The target is a bacterial lactoylglutathione lyase, with the sequence: MLTHAPMTTILPVKDLSRACDFYGKTLGLSATGLQADGKFLFNCNGGAVLALFPKPEGTRAEHTAVSFRVDDIVSEIRDLESRGVKFQDYDLPGFKTVGHVCVLGSEKAAWFNDPEGNILCLHEDVGAR

The starting antibody Fv, numbered sequentially along each chain, is: VH: EVQLVQSGAEVKKPGASVKVSCKASGYQFELYEIYWVRQAPGQGLEWIGEIDPLDDETNFNEKFKSRATLTVDTSTSTAYLELSSLRSEDTAVYYCARGPKLDYWGQGTLVTVSS VL: DIQMTQSPSSLSASVGDRVTITCKASQNIDDFLAWFQQKPGKAPKGLIRSASSLQSGVPSRFSGSGSGTDFTLTISSLQPEDFATYYCQQYKNFPVTFGQGTKVEIK

Predicted starting complex, target first:
């Protein structure tokens, strides 16, 4: 049973140094460091681990790889934009962003990319809509 | 700093209407809901309704739905509660608060309904 | 509608005591639970969101726990400024509902 097993998320990156600067400096994750197998690890809240895996081809995924739960998505967007993050905007039926925020049932969400092509998300659990 | 500043106290007769204003500052007004909550003297908190400034969508406590109107003016970052057909039991302090988590509250507006 | 029931309705405590207030929802609200403090003549003040997330500027002696239907607010070492009424509030479904309040008084 994996009920109590902590998770490690592994993301492919083309340029490990560039990716470490993004996750460490821009996003503010705490580095654990380079591992013997070549992955670079960051500690995340709640015991979660984010691992960057060097892969020359990078990612071909077109889905959200990771979402970070935040307490105030509007404030977090503003902070990350001040650090150079560019958020994605959408205007599709049932899927529209305003101020980079899309309302999805009981949550608000916003999307951006890391420099390696991985799709990242912020979400705030907002409850009743 | 986030602030919600409400209009002053009101004294009304039964059957009248009242309109309470709530001016927001220090944040992007259109990106957060405004909730309205009241508190009768010596009583707990009662939700009246909420409005989303993005699309003017509202949700009401059924108790107030027929008598309450919620509006916003995004050009002045101001929300309004209008409550009609006032009764003595509507005597309360009326609060606005920033939704959905009610992290910032106005100072309250006392509405007294008496003959 | 989701009913929120607080326990106790009031309590008396001394400075330095550990105080525990419970809040029970009539149905599952996941972690969509907030705690507020209200002093006489003042607006409520947010303490905790998402059951356990402490709002900025709130002292670390306040903590929240629980999920589903049973929630707890804890004050680890009561201070003179903590004598107030405390409310829980669910925001999972409309209508938004509050607990009836718990008055914390000096012993």
């Amino acid at each position: 049973m994996l009920t109590h097993a902590p998770m490690t998320t592994i993301l492919p990156v083309k340029d490990l140094s560039r990716a470490c600067d993004f996750y460490g400096k821009t996003l503010g994750l705490s580095a654990t460091g380079l591992q013997a197998d070549g992955k670079f690890l960051f500690n995340c809240n709640g015991g979660a681990v984010l691992a960057l895996f060097p892969k020359p081809e990078g990612t071909r995924a077109e889905h959200t790889a990771v979402s970070f739960r935040v307490d105030d998505i509007v404030s977090e967007i503003r902070d990350l934009e001040s650090r150079g993050v560019k958020f994605q905007d959408y205007d599709l039926p049932g899927f529209k962003t305003v101020g980079h925020v899309c309302v999805l049932g009981s949550e608000k969400a916003a999307w951006f990319n890391d420099p390696e092509g991985n799709i990242l998300c912020l979400h705030e659990d907002v409850g009743a809509r | 700093e986030v602030q919600l500043v409400q209009s002053g106290a009101e004294v009304k007769k039964p059957g009248a209407s009242v309109k309470v204003s709530c001016k927001a500052s220090g944040y992007q007004f259109e990106l957060y809901e405004i909730y309205w909550v009241r508190q009768a003297p010596g009583q707990g908190l009662e939700w009246i309704g909420e409005i989303d400034p993005l699309d003017d969508e509202t949700n009401f406590n059924e108790k107030f739905k027929s008598r309450a109107t919620l509006t916003v003016d995004t050009s002045t970052s101001t929300a309004y509660l209008e409550l009609s057909s006032l009764r003595s039991e509507d005597t309360a302090v009326y609060y606005c608060a920033r939704g959905p988590k009610l992290d910032y509250w106005g100072q309250g507006t006392l509405v007294t309904v008496s003959s | 509608d989701i009913q929120m029931t607080q326990s106790p309705s009031s309590l008396s405590a001394s400075v330095g005591d550990r105080v525990t207030i419970t809040c029970k929802a009539s149905q599952n609200i996941d972690d969509f639970l907030a705690w507020f403090q209200q002093k006489p003549g003042k607006a409520p003040k947010g303490l905790i969101r998402s059951a356990s997330s402490l709002q900025s500027g709130v002292p670390s002696r306040f903590s929240g726990s629980g999920s589903g239907t049973d929630f707890t607010l804890t004050i680890s070492s009561l201070q003179p400024e903590d004598f107030a009424t405390y409310y829980c509030q669910q925001y999972k479904n409309f209508p938004v509902t509050f607990g009836q309040g718990t008055k914390v008084e000096i012993k």

All structures and binding changes described here are computed, not measured.

Light-chain K92S/F94I gives a large predicted loss. In the starting design, light-chain Lys92 makes a backbone hydrogen bond with target Ala128, while Phe94 rests against target Ala128 and Arg129. The mutant cannot be placed reliably on the target. Since serine keeps the same backbone groups, losing the aromatic ring is the likelier cause, though neither substitution is tested alone. The starting sequence remains the working design.

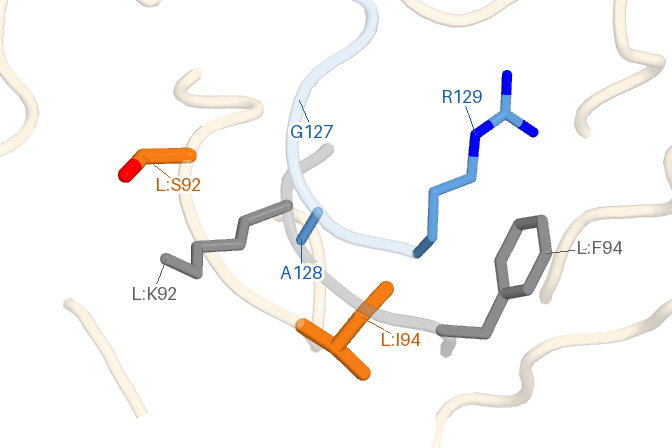
Light-chain K92S/F94I beside target Ala128 and Arg129, with old side chains gray, new ones orange and target residues blue. Here and below, any dashes link polar atoms that lie close in one sampled model; the text follows the consensus of the predictions, so the two can differ.

With light-chain F32Y/S50T, the modelled interaction gets stronger. Tyr32 lies against target Asp125 and Gly127 as phenylalanine did, although contact with Val126 lapses. Whereas Ser50 only grazed target Arg69, Thr50 hydrogen-bonds to target Asp71. A hydroxyl well placed against a carboxylate could explain the gain, but the tyrosine may also contribute. Both substitutions enter the working design.

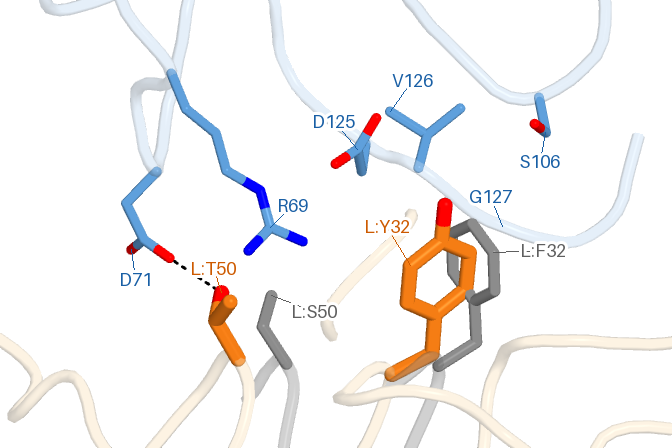
Light-chain F32Y/S50T with target Arg69, Asp71, Asp125 and Gly127.

Light-chain D31K/Y32A weakens the modelled interaction sharply and is discarded. Asp31 had formed a salt bridge with target Arg69, and Tyr32 had covered target Asp125 and Gly127. No dependable binding arrangement emerges for the mutant. Plausibly, lysine repels the arginine while alanine is too small to replace the ring.

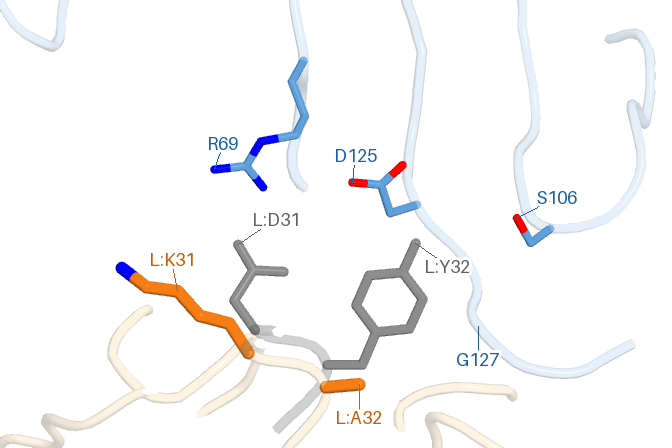
Light-chain D31K/Y32A near target Arg69, Asp125 and Gly127.

A predicted loss follows from light-chain K92Y/N93G, so the working design stands. Position 92 keeps its backbone hydrogen bond to target Ala128, position 93 still only brushes that residue, and heavy-chain Glu30 gains contact with target Val98. These contacts do not explain the loss, although glycine might make the loop too flexible.

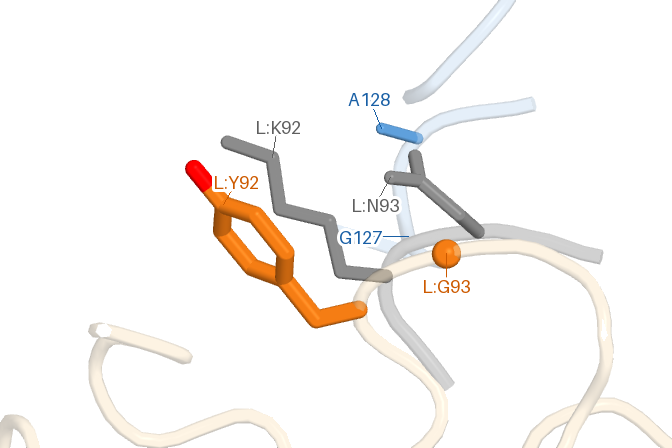
Light-chain K92Y/N93G beside target Gly127 and Ala128.

Combining heavy-chain D103Y with light-chain Y32A makes the modelled interaction weaker. Tyr103 removes a negative charge near target Asp72 but scarcely reaches Asp71. Ala32 gives up the packing against target Asp125 and Gly127, and contacts around target Ala128 rearrange. The missing light-chain ring may outweigh any relief of repulsion. Neither substitution is kept.

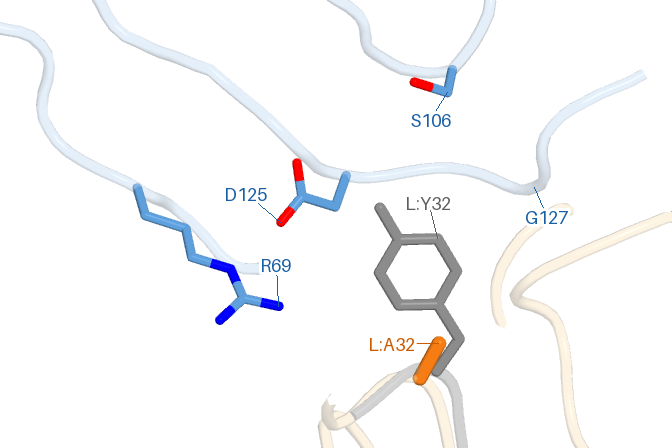
Light-chain Y32A with target Arg69, Ser106, Asp125 and Gly127.

Heavy-chain P100S produces a large predicted gain. Proline in this CDR-H3 position simply rested against target Val126, whereas serine hydrogen-bonds to that residue's backbone. Here the gain belongs to a single substitution. Even a hydrophobic target residue has polar backbone groups, and a small polar partner appears to suit them better than proline's ring. Ser100 joins the working design.

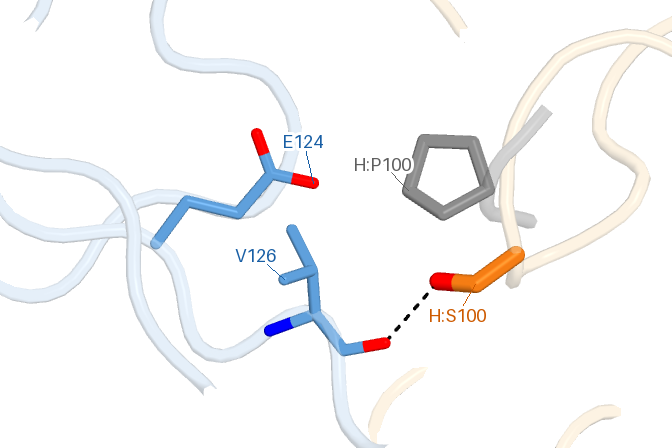
Heavy-chain P100S beside target Glu124 and Val126.

For light-chain T50I/S53P, the predicted loss is large. Both original CDR-L2 residues hydrogen-bond to target Asp71. Isoleucine offers the carboxylate only nonpolar contact, and proline makes no lasting contact. Heavy-chain Ser100 also loses its bond to target Val126, and Lys101 its bonds to target Glu124 and Asp125, suggesting that the disturbance spreads across the interface. The hydroxyl residues stay.

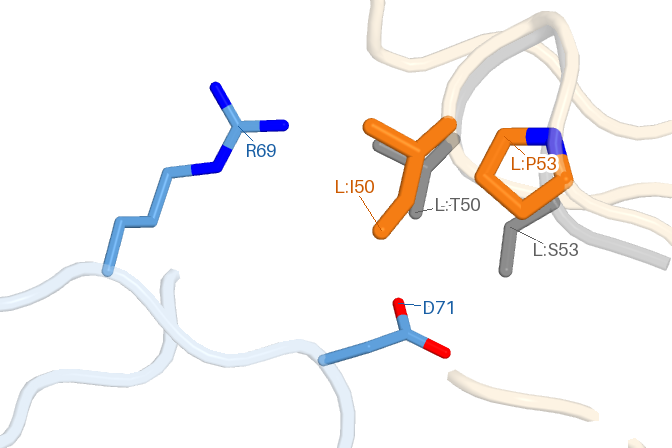
Light-chain T50I/S53P near target Arg69 and Asp71, with the old binder overlaid on the new pose.

Light-chain K92R leaves the modelled interaction essentially unchanged. Arginine preserves both the positive charge and the backbone hydrogen bond with target Ala128, which probably explains the tolerance. Heavy-chain Lys101 loses a hydrogen bond to the backbone of target Asp71 at no evident net cost. The working design retains Lys92.

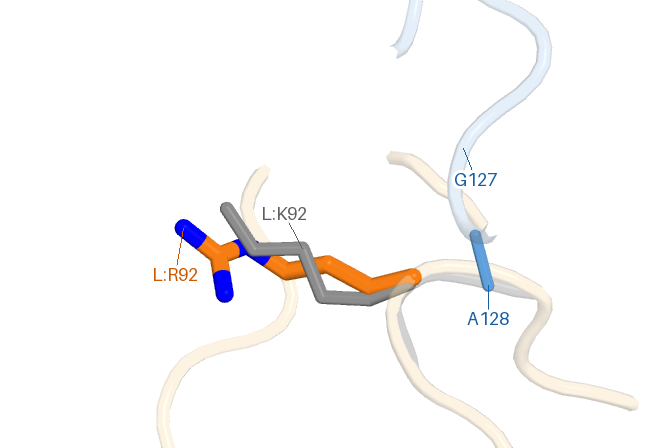
Light-chain K92R next to target Gly127 and Ala128.

Heavy-chain Q28Y together with light-chain T50S brings a predicted loss and is set aside. Ser50 maintains the hydrogen bond to target Asp71, but Tyr28 trades glutamine's hydrogen bond with target Arg78 for packing against Val98 and Gly99. Nearby, heavy-chain Leu31 leaves target Val74, and heavy-chain Tyr32 leaves target Asp72. This shift in CDR-H1 seems to cost more than the new packing returns, though the substitutions' effects cannot be separated.

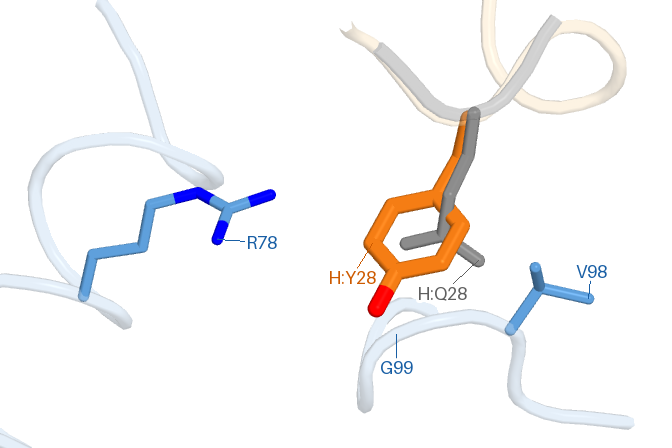
Heavy-chain Q28Y with target Arg78, Val98 and Gly99, the old binder overlaid on the new pose.

The modelled interaction becomes much weaker with heavy-chain E33Y. Glu33 had formed salt bridges with target Lys108 and Arg129, and without it the complex cannot be predicted with confidence. A bulky, neutral ring presumably cannot replace a carboxylate between these positive charges. Glu33 is retained.

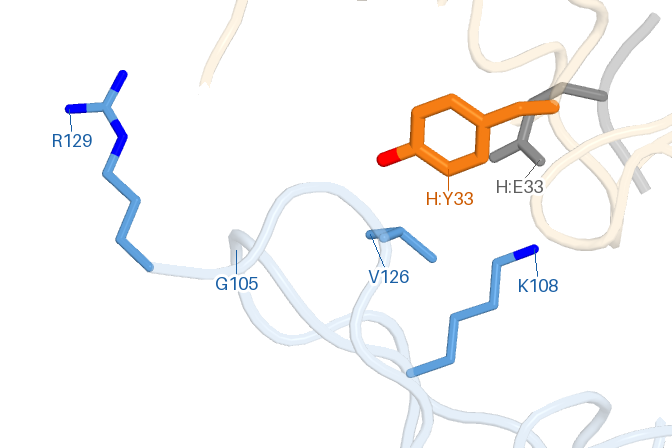
Heavy-chain E33Y near target Lys108, Val126 and Arg129.

Heavy-chain Y27F/Q28E yields a predicted gain. Neither aromatic residue at position 27 contacts the target consistently. At position 28, glutamate keeps glutamine's length but turns the hydrogen bond with target Arg78 into a salt bridge. Elsewhere, target Asp71 gains a salt bridge with light-chain Arg49 and loses its backbone bond to heavy-chain Lys101. Charge pairing is a reasonable explanation, although Phe27 could help indirectly. Both substitutions are carried forward.

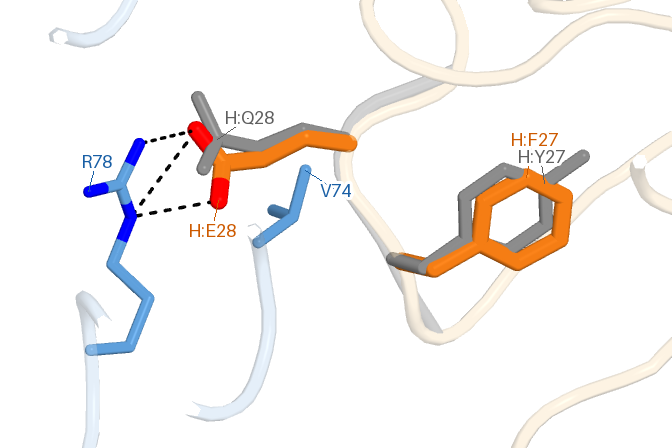
Heavy-chain Y27F/Q28E beside target Val74 and Arg78.

Heavy-chain E33I/S100E causes a large predicted loss and is not adopted. Ile33 forfeits the salt bridges to target Lys108 and Arg129, and heavy-chain Asp52 loses its own to Arg129. Glu100 touches target Val126 without serine's hydrogen bond and brings a negative charge close to target Glu124. The mutant thus removes an acid from a basic patch and adds one beside an acid, and either change could hurt.

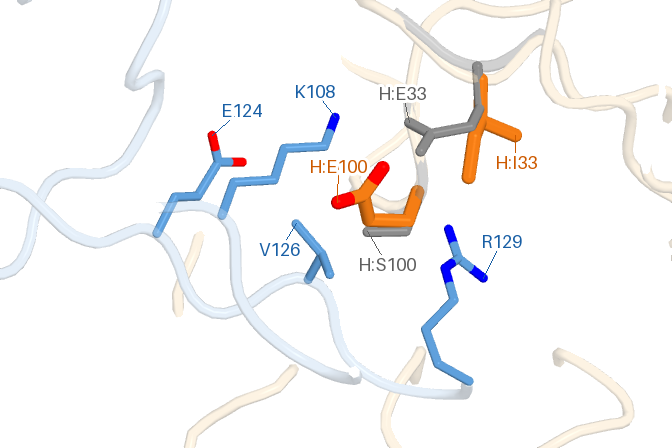
Heavy-chain E33I/S100E among target Lys108, Glu124, Val126 and Arg129.

With light-chain Y91Q/F94L, the modelled interaction gets far weaker. Tyr91 had pressed against target Val126 and bonded backbone to backbone with Ala128, whereas Gln91 merely skims target Gly127. Leu94 still meets target Arg129 but no longer Ala128. Heavy-chain Ser100 also loses its hydrogen bond, and Lys101 its salt bridge. The CDR-L3 rings may therefore hold this target segment in place for both chains. The working design keeps them.

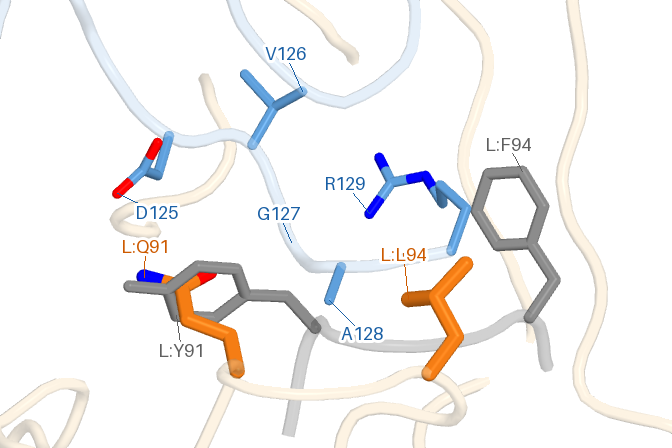
Light-chain Y91Q/F94L along target Asp125 to Arg129.

Pairing heavy-chain K101H with light-chain Y91F leads to a large predicted loss. Phe91 preserves tyrosine's contacts and adds target Gly127. His101 keeps the hydrogen bond to the backbone of target Asp125 but, being shorter and mostly neutral, only touches Glu124 where lysine formed a salt bridge. Target Asp71 also loses its salt bridge to light-chain Arg49 and its hydrogen bond to light-chain Thr50. The missing charge is a likely cause, though the tyrosine hydroxyl may matter too. Both substitutions are dropped.

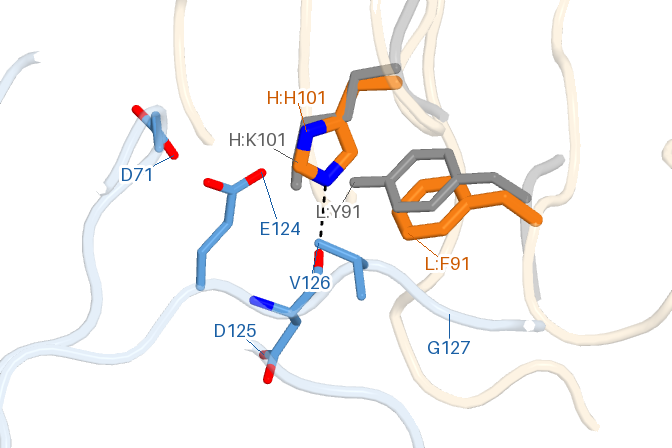
Heavy-chain K101H and light-chain Y91F with target Asp71 and Glu124 to Gly127.

The best design combines heavy-chain Y27F/Q28E/P100S with light-chain F32Y/S50T, for a large predicted gain over the start: VH: EVQLVQSGAEVKKPGASVKVSCKASGFEFELYEIYWVRQAPGQGLEWIGEIDPLDDETNFNEKFKSRATLTVDTSTSTAYLELSSLRSEDTAVYYCARGSKLDYWGQGTLVTVSS VL: DIQMTQSPSSLSASVGDRVTITCKASQNIDDYLAWFQQKPGKAPKGLIRTASSLQSGVPSRFSGSGSGTDFTLTISSLQPEDFATYYCQQYKNFPVTFGQGTKVEIK

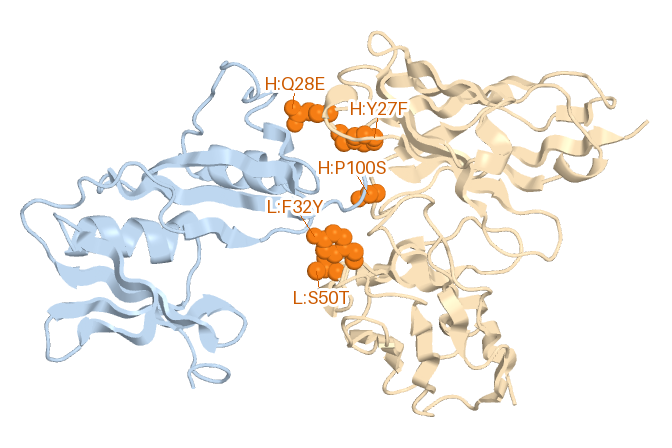
The final complex, with the target pale blue, the binder pale orange and the substituted side chains as orange spheres.

Against this target, the predictions favor charges matched patch by patch. Acids at heavy-chain positions 33 and 52 meet target Arg129, with position 33 also reaching Lys108. Heavy-chain Glu28 faces target Arg78, and light-chain Asp31 faces target Arg69. Conversely, heavy-chain Arg98 and Lys101 pair with target Asp72 and Glu124, respectively.

They also favor small hydrogen-bonding side chains, most clearly serine at heavy-chain position 100 against the backbone of target Val126, and probably hydroxyls at light-chain positions 50 and 53 around target Asp71. Aromatic rings at light-chain positions 32, 91 and 94 line the target's tail from Asp125 to Arg129, while light-chain position 92 works through its backbone and accepts lysine or arginine.

The changes to avoid are removing the acid at heavy-chain position 33 and, on the less direct evidence of paired substitutions, shrinking those rings, introducing like charges, or trading polar bonds for packing alone.